# Fitting a minibinder to a rubrerythrin helix face

A tyrosine, with its broad ring and polar tip, sits amid a mostly helical site on a bacterial rubrerythrin diiron-binding domain-containing protein. That protein is the target, and the binder is a 93-residue helical minibinder. Every structure and binding effect described here is computed, and none is measured.

Target sequence: MKEDEPGILELLIRHELAIKQLYERYGVAFTEHKDFWQRLAEDEQRHADVLGTLRPEPSINRTLLQESQIKPQAIKLSIGYVESQAERAQKGNINLLQALSIAKDLESALLEKQFSKLSNVASKEMRAILMDLAIETERHRNAVVEMLNAQKQ

Starting binder: HLGPAAQAARIQRKLDTLRRRIRAELRQVQREGNDVGTSVIRYLLRLMRYLLEQLAAARDAELDEIEQQVDGLAAWHDLAVAGLDAERRRRAQ

Structure prediction before any mutation:
């Protein structure tokens, strides 16, 4: 609880925006699938925007910390990793199968360890918003798996 | 703003935490056969490999700092020796 550290909500927002950047870089790197990656990136922006609507909630960071079991240090680590992968993609050091595999694992981790925990938090209205994010994350994971399977044929 | 030794120690603690978490996830996968659990474990392993890269860089920076300290002490010694030689020459005159 240091005075210069972002709260857990801001970390969640920054995480979504880092993932948006990653998918934008994949769209540039894999032009045959640009629309696929761009749609995922646009969804991550929407997720960041929806999370941002929770900023005015009193004690939101305390509520998330206590009720979600999400650790801020885990989010920070994932942000760092995602940013390093965006840099890798910008340098051309990744192929499509690798990018799809990373996206699959990332979306699975979001679903199981982040958004499913968020759905247990707070008011019914807030919970409904967070559950919609979980549904979209599941949709992303399934879309990535479908693309990955198509590439293996 | 952290020095390389402090950075390396922080990274090691994060690796220890991830190792414990991965072991817990593996035990759950073994009990339940959860396919999603294997993707979560793969993501955590990607995070571990990322941390190993950071640890290697921090260790290299720590070694560079130690080398600079050694070089500084050697330079100080050279100056001390030069001063003793100059004093010896003055007394011999």
């Amino acid at each position: 609880m240091k005075e210069d550290e972002p709260g857990i909500l801001e970390l969640l927002i920054r995480h979504e925006l880092a993932i948006k950047q990653l998918y934008e870089r994949y769209g540039v790197a894999f032009t045959e699938h640009k629309d696929f990656w761009q749609r995922l990136a646009e969804d991550e922006q929407r997720h960041a925007d929806v999370l941002g609507t929770l900023r005015p909630e009193p004690s939101i960071n305390r509520t998330l910390l206590q009720e979600s079991q999400i650790k801020p240090q885990a989010i920070k680590l994932s942000i760092g990793y995602v940013e390093s992968q965006a840099e890798r993609a910008q340098k051309g050091n990744i192929n499509l199968l690798q990018a799809l595999s990373i996206a699959k694992d990332l979306e699975s981790a979001l679903l199981e360890k982040q958004f499913s925990k968020l759905s247990n938090v707070a008011s019914k209205e807030m919970r409904a918003i967070l559950m919609d994010l979980a549904i979209e994350t599941e949709r992303h994971r399934n879309a990535v798996v479908e693309m990955l399977n198509a590439q293996k044929q | 703003h952290l020095g390389p030794a402090a950075q390396a120690a922080r990274i090691q603690r994060k690796l220890d935490t991830l190792r414990r978490r991965i072991r817990a996830e593996l035990r759950q996968v073994q009990r339940e056969g959860n396919d999603v659990g294997t993707s979560v474990i793969r993501y955590l392993l990607r995070l571990m490999r990322y941390l190993l890269e950071q640890l290697a860089a921090a260790r290299d920076a720590e070694l560079d700092e130690i080398e600079q300290q050694v070089d500084g002490l050697a330079a100080w010694h050279d100056l001390a020796v030069a001063g003793l030689d100059a004093e010896r020459r003055r007394r011999a005159q």

At the start, binder helix 2 makes most of the contacts, running from the target's Glu112 and Asp105 past Tyr81 to Leu77. Each mutant is compared with the parent sequence, meaning the best design so far. All swaps are in the binder.

## Along helix 2

What does V40T/A61S do, with one swap in helix 2 and one in helix 3?

Prediction: The mutant is more likely to bind, by the model, and becomes the parent sequence. Val40 only rests against the target's Glu112. Threonine is similar in size but has a hydroxyl, and it hydrogen-bonds to Glu112 and the Ser108 backbone while touching Ala109. Binder Arg46 loses its hydrogen bond to target Ser101. Position 61 makes no steady contact either way, so Thr40 is the likelier cause, though neither swap is tested alone.

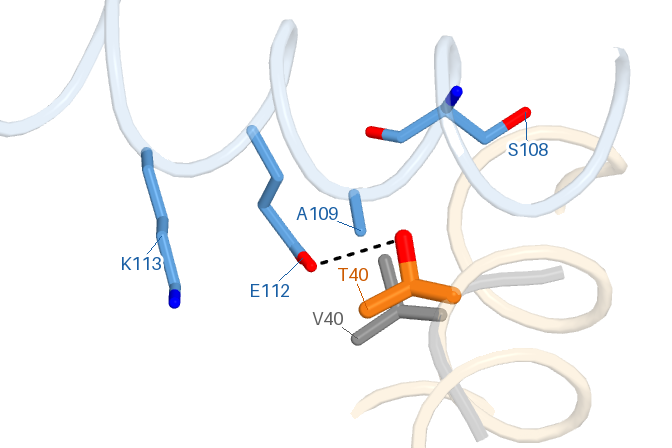
V40T beside target Ser108, Ala109 and Glu112, with the old side chain gray, the new one orange and target residues blue. Only one of the repeated predictions is pictured each time, with dashes for its possible hydrogen bonds; the discussion ignores those that don't recur across predictions.

How does the helix 2 pair V36S/Y43W fare?

Prediction: It is predicted to weaken binding. Val36 lies against the target's Ser108 and Arg141, whereas serine finds no steady partner. Binder Asp35 also loses its salt bridges to target Lys104 and Arg141. Trp43 keeps the tyrosine's hydrogen bond to target Ser78 and its packing on Tyr81, Asp105, Leu106 and Ala109, and adds Val82 and Ile102. The losses around position 36 may outweigh that added surface.

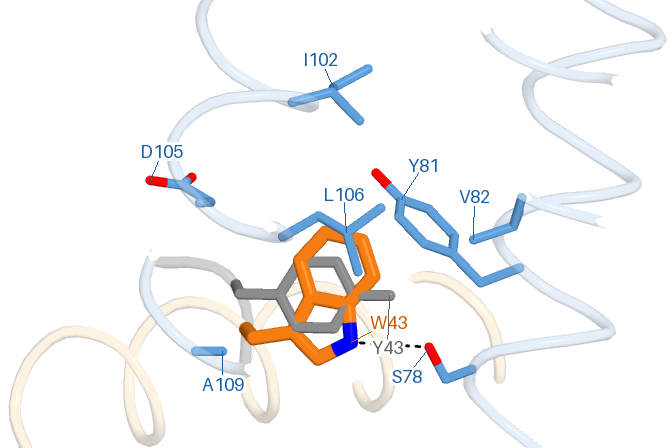
Y43W among target Ser78, Tyr81, Val82, Ile102 and Leu106.

What follows from D35N/Y43K, also in helix 2?

Prediction: This mutant is far less likely to bind, by the model, which cannot place it on the target with confidence. Asparagine lacks the charge that Asp35 offers the target's Lys104 and Arg141. Lysine replaces a ring packed against target Tyr81 and Leu106 with a flexible, charged chain. Either change could be responsible.

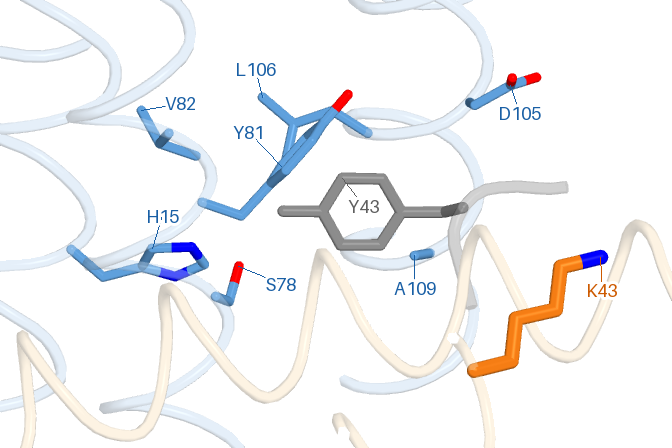
Y43K overlaid on the parent's pose, near target Ser78, Tyr81, Asp105 and Leu106.

What about R21F/Y50E, in helices 1 and 2?

Prediction: Binding is predicted to weaken greatly. The binder adopts a different pose, in which neither new residue has a steady contact. Phe21 removes an arginine that sits near the target's like-charged Lys113. Glu50 removes a ring that covers target Leu77, Gly80, Tyr81 and Ser84 and hydrogen-bonds to the Gly80 backbone. A glycine leaves room for a flat ring to lie close to a helix, so losing Tyr50 is the more plausible cause.

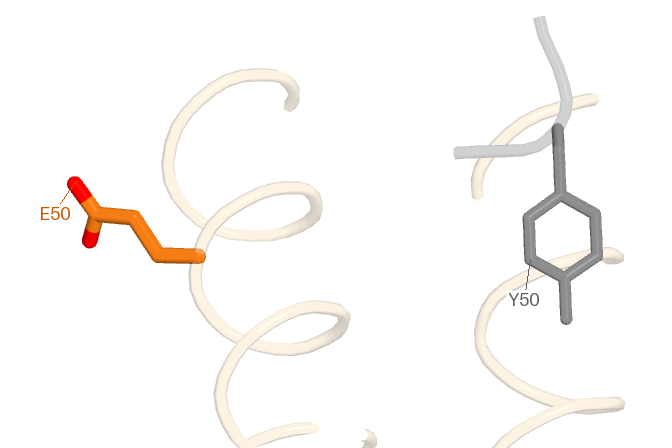
Y50E with the parent binder overlaid on the mutant's pose, where no target residue is close enough to be drawn.

## The Leu77 patch and the start of helix 2

What does L47E do in the middle of helix 2?

Prediction: The swap makes the design much less likely to bind, by the model, and no reliable pose emerges. Leu47 sits against the target's Leu77 and Tyr81. A carboxylate there would probably have to shed water without gaining a positive partner.

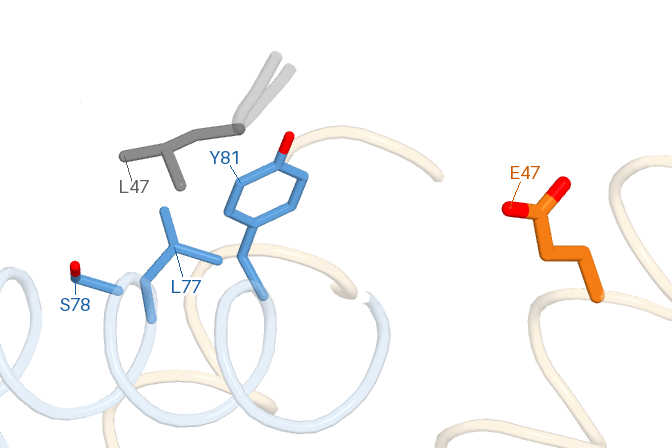
L47E overlaid on the parent's pose, beside target Leu77, Ser78 and Tyr81.

How does K14R/L51N, in helices 1 and 2, compare?

Prediction: It is predicted to weaken binding sharply. Lys14 just grazes the target's Gln73, while Arg14 reaches Leu77, as binder Leu18 now does. However, Asn51 only brushes Leu77 where leucine packs against it, and binder Tyr50 loses its contact there too. A polar amide is probably poor cover for this nonpolar patch, although the arginine may contribute to the result.

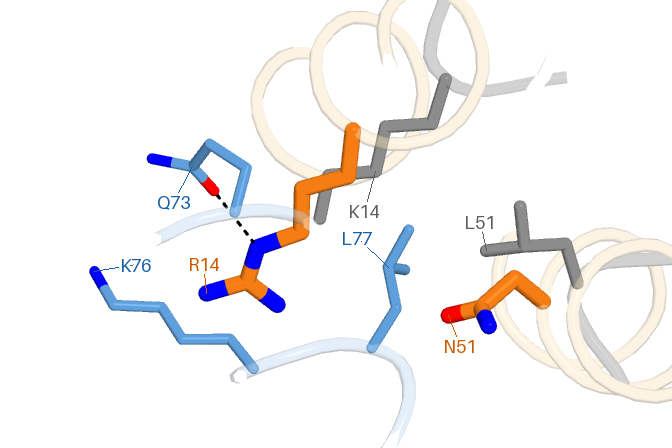
K14R/L51N near target Gln73, Lys76 and Leu77.

What happens with methionine in helix 2, as L47M?

Prediction: A large weakening of binding is predicted. Methionine keeps the leucine's contacts with target Leu77 and Tyr81 and adds Ser78, while binder Ser39 loses touch with target Asp105. These contacts do not explain so large a change, though the longer chain may crowd the interface.

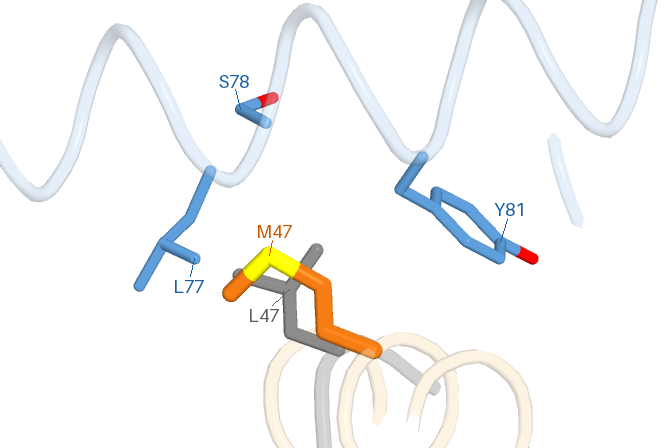
L47M beside target Leu77, Ser78 and Tyr81.

What comes of V36K/T40I, one helical turn apart?

Prediction: By the model, the mutant is less likely to bind. Lys36 gives up the valine's contacts with target Ser108 and Arg141. Ile40 touches Ala109 and Lys113 but has no hydroxyl to keep the hydrogen bonds to Ser108 and Glu112. Binder Asp35 again loses both salt bridges, so the damage may come from either swap or both.

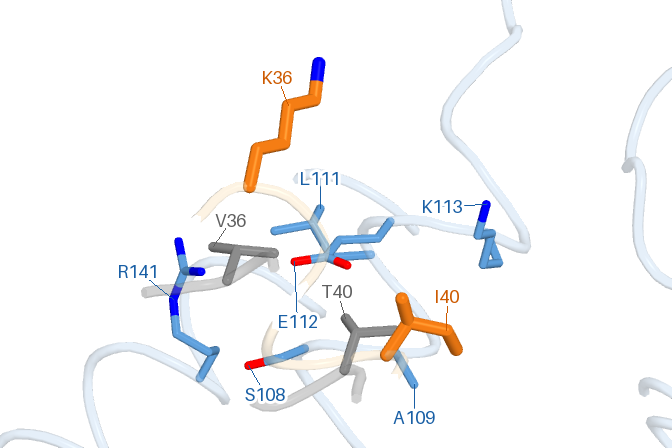
V36K/T40I near target Ser108, Ala109, Glu112, Lys113 and Arg141.

What does a ring do in helix 2, with L47H?

Prediction: The design becomes far less likely to bind, by the model. Histidine still meets the target's Leu77 and Tyr81, but the pose shifts. Despite a few new contacts elsewhere, binder Asp35 loses its salt bridges and Val36 leaves target Ser108. The rigid, polar ring seems to be accommodated only by moving the helix.

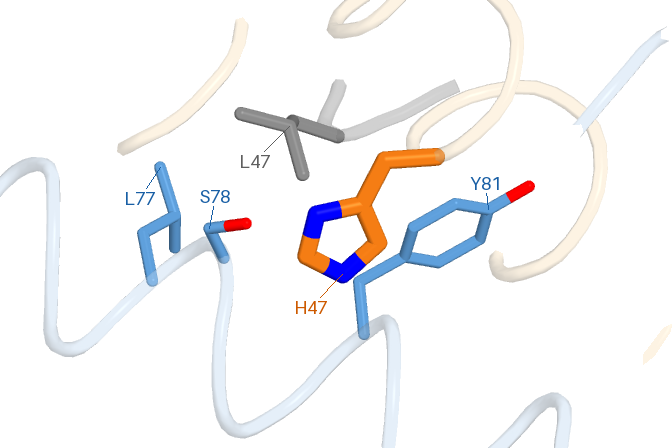
L47H beside target Leu77, Ser78 and Tyr81.

How does V36R fare near the start of helix 2?

Prediction: On its own, this swap is predicted to weaken binding. Arginine makes no steady contact where valine touches target Ser108 and Arg141. The binder's Gly37 backbone gains a hydrogen bond to target Glu112, but the Asp35 salt bridges disappear, as they do in the Ser36 and Lys36 mutants. This shared loss suggests that valine helps seat this end of the helix.

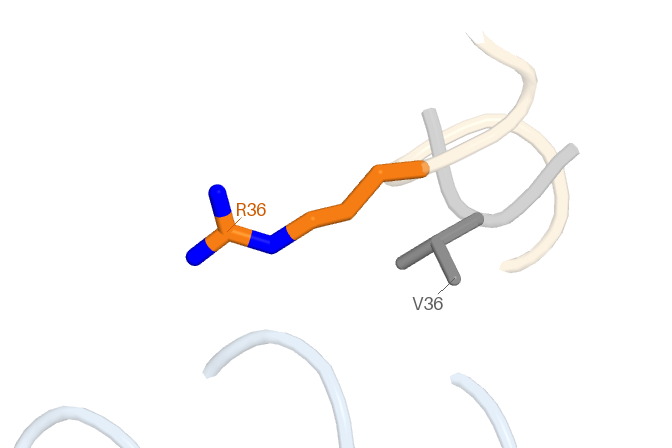
V36R with the parent binder overlaid on the mutant's pose, where no target residue is close enough to be drawn.

What happens with alanine in helix 2, as L47A?

Prediction: The swap is predicted to strengthen binding greatly, and the mutant becomes the parent sequence. Alanine keeps the contact with target Leu77, gives up Tyr81, and the pose shifts. The binder's Gln69 and Leu73, on helix 3, now reach Leu77, and its Arg46 regains the hydrogen bond to target Ser101. Binder Arg21 also moves away from target Lys113. Taken with the glutamate, methionine and histidine results, this suggests a tight spot where a small side chain lets the whole binder settle better.

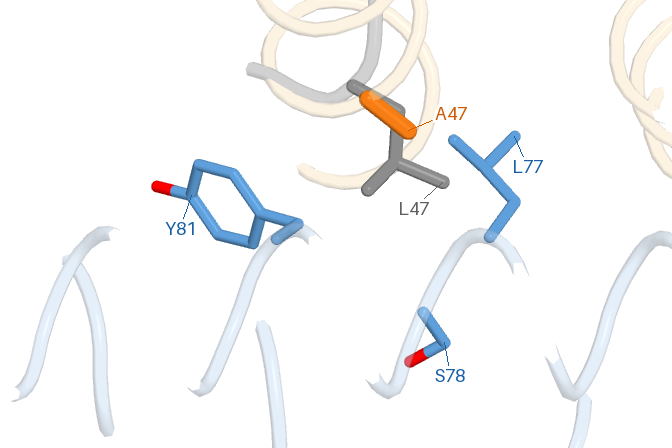
L47A beside target Leu77, Ser78 and Tyr81.

## Polar contacts and helix 3

What does removing a helix 2 hydroxyl do, in Y43F?

Prediction: Binding is predicted to stay about the same, and the parent sequence is kept. Phenylalanine loses the hydrogen bond to target Ser78 but retains the packing on Tyr81, Asp105, Leu106 and Ala109. The ring appears to matter more than its hydroxyl.

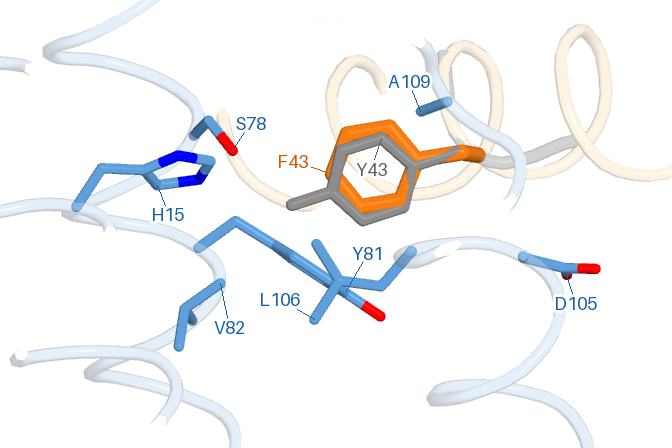
Y43F among target Ser78, Tyr81, Asp105, Leu106 and Ala109.

How about D35E/Q68E, in helices 2 and 3?

Prediction: The mutant is about as likely to bind as its parent, by the model, and is not carried forward. Of Asp35's two salt bridges, the longer Glu35 keeps the one to target Lys104 and loses the one to Arg141. Glu68 still touches target Gln73, though without the glutamine's hydrogen bond. These polar contacts seem to allow some variation.

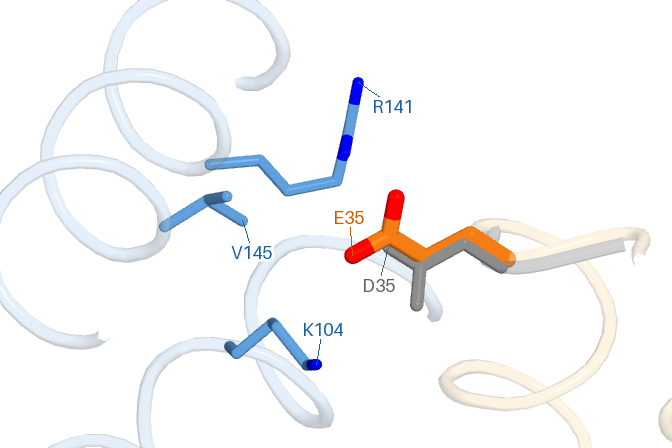
D35E near target Lys104, Arg141 and Val145.

What does an added negative charge do in helix 2, with S39D?

Prediction: Little change in binding is predicted, so the parent sequence stays. Ser39 touches target Lys104 and hydrogen-bonds to Asp105. Aspartate instead forms salt bridges with Lys104 and Arg141 and a hydrogen bond to Ser108, but sits near the like-charged Asp105. Binder Asp35 loses those same two bridges, so the new acid appears simply to take over its job.

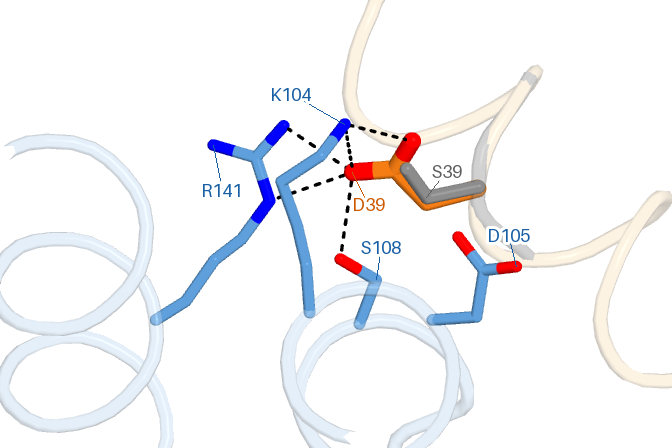
S39D among target Lys104, Asp105, Ser108 and Arg141.

What follows from E65Q/L79F, both in helix 3?

Prediction: The pair is predicted to weaken binding severely. Glu65 only skims the target's Gln73 and Lys76, and Leu79 rests on the target's Gln69. Neither replacement makes a steady contact. Such modest losses do not account for the size of the effect, and the two swaps cannot be separated.

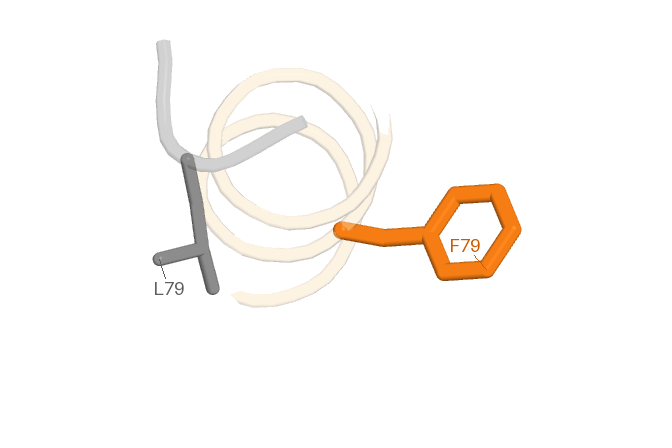
L79F with the parent binder overlaid on the mutant's pose, where no target residue is close enough to be drawn.

How does R46L fare in the middle of helix 2?

Prediction: The swap leaves the design roughly as likely to bind, by the model, and is not kept. Arg46 packs on target Tyr81 and Ile102, hydrogen-bonds to Ser101 and forms a salt bridge with Asp105. Leucine retains only Tyr81. The arginine's extra contacts may add little, perhaps because binder Arg42 also pairs with Asp105 in the parent.

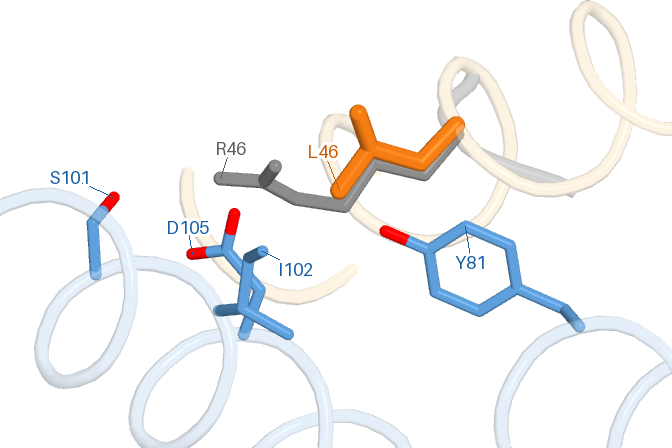
R46L near target Tyr81, Ser101, Ile102 and Asp105.

What about R46N/L79Y, in helices 2 and 3?

Prediction: Binding is predicted to be essentially unchanged, and the parent sequence remains. Asn46, like leucine, keeps only target Tyr81, so this position seems to accept polar and nonpolar chains. Tyr79 keeps the contact with target Gln69 and adds Gln114. A ring at 79 is therefore unlikely to be the whole explanation for the E65Q/L79F result.

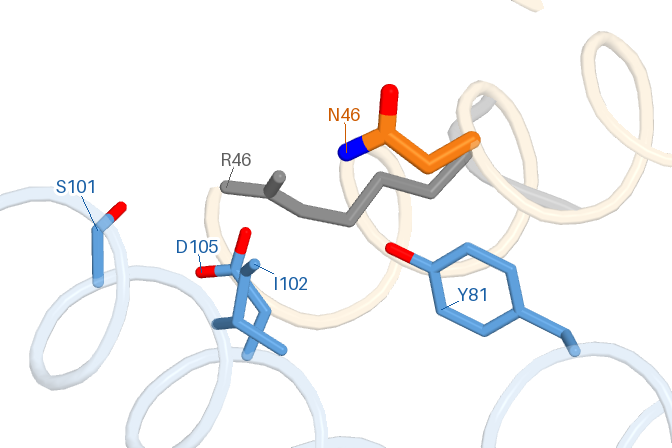
R46N near target Tyr81, Ser101, Ile102 and Asp105.

What does T40E/Q68E do, adding acids to helices 2 and 3?

Prediction: By the model, the mutant is about equally likely to bind, and it does not replace the parent. Glu40 still touches target Ala109 and trades threonine's hydrogen bond to the Ser108 backbone for a salt bridge with Lys113. Glu68 here keeps both the packing and the hydrogen bond with target Gln73. One polar link at position 40 apparently substitutes for another.

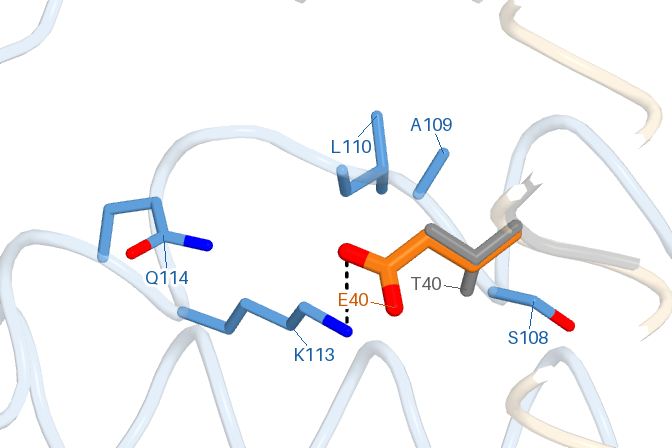
T40E near target Ser108, Ala109, Lys113 and Gln114.

## What this target wants

The best design carries V40T/L47A/A61S. By the model, it is far more likely to bind than the starting binder, and its interface is predicted with confidence.

Final binder: HLGPAAQAARIQRKLDTLRRRIRAELRQVQREGNDVGTSTIRYLLRAMRYLLEQLAAARDSELDEIEQQVDGLAAWHDLAVAGLDAERRRRAQ

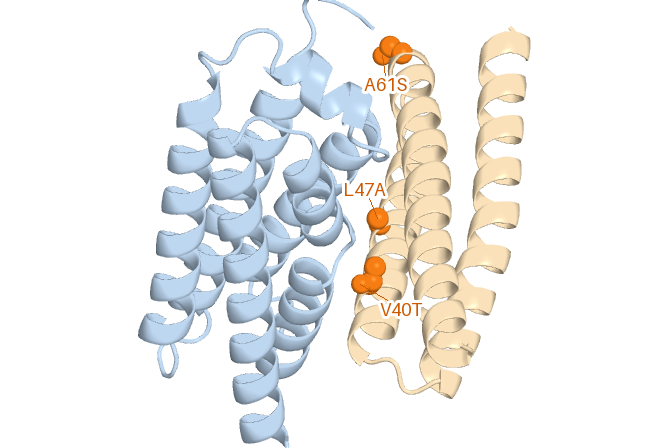
The whole final complex, with the target pale blue, the binder pale orange and side chains that differ from the start as orange spheres.

The predictions favor a close, largely nonpolar fit over the target's Leu77 and Tyr81. On the binder, that means a small alanine at 47, flanked by a ring at 43, either tyrosine or phenylalanine, and by Tyr50 and Leu51. The evidence is clearest for position 47, since 50 and 51 change only in paired swaps. Helix 3 extends the interface: binder Gln69 and Leu73 touch target Leu77, and the untested binder Trp76 lies against target Ile70, Ala74, Ser78 and Leu111.

Near the start of helix 2, the predictions favor valine at 36, a polar partner for the target at 40, such as threonine or glutamate, and an acid at 35 or 39 facing target Lys104 and Arg141. Positions 46 and 68 appear more forgiving.

The predictions argue against glutamate, methionine or histidine at 47 and against arginine at 36. Paired swaps also cast doubt on serine or lysine at 36, lysine at 43, glutamate at 50, asparagine at 51 and the combination E65Q/L79F. Overall, they favor side chains that let both helices sit snugly on the target, even when that costs an individual contact.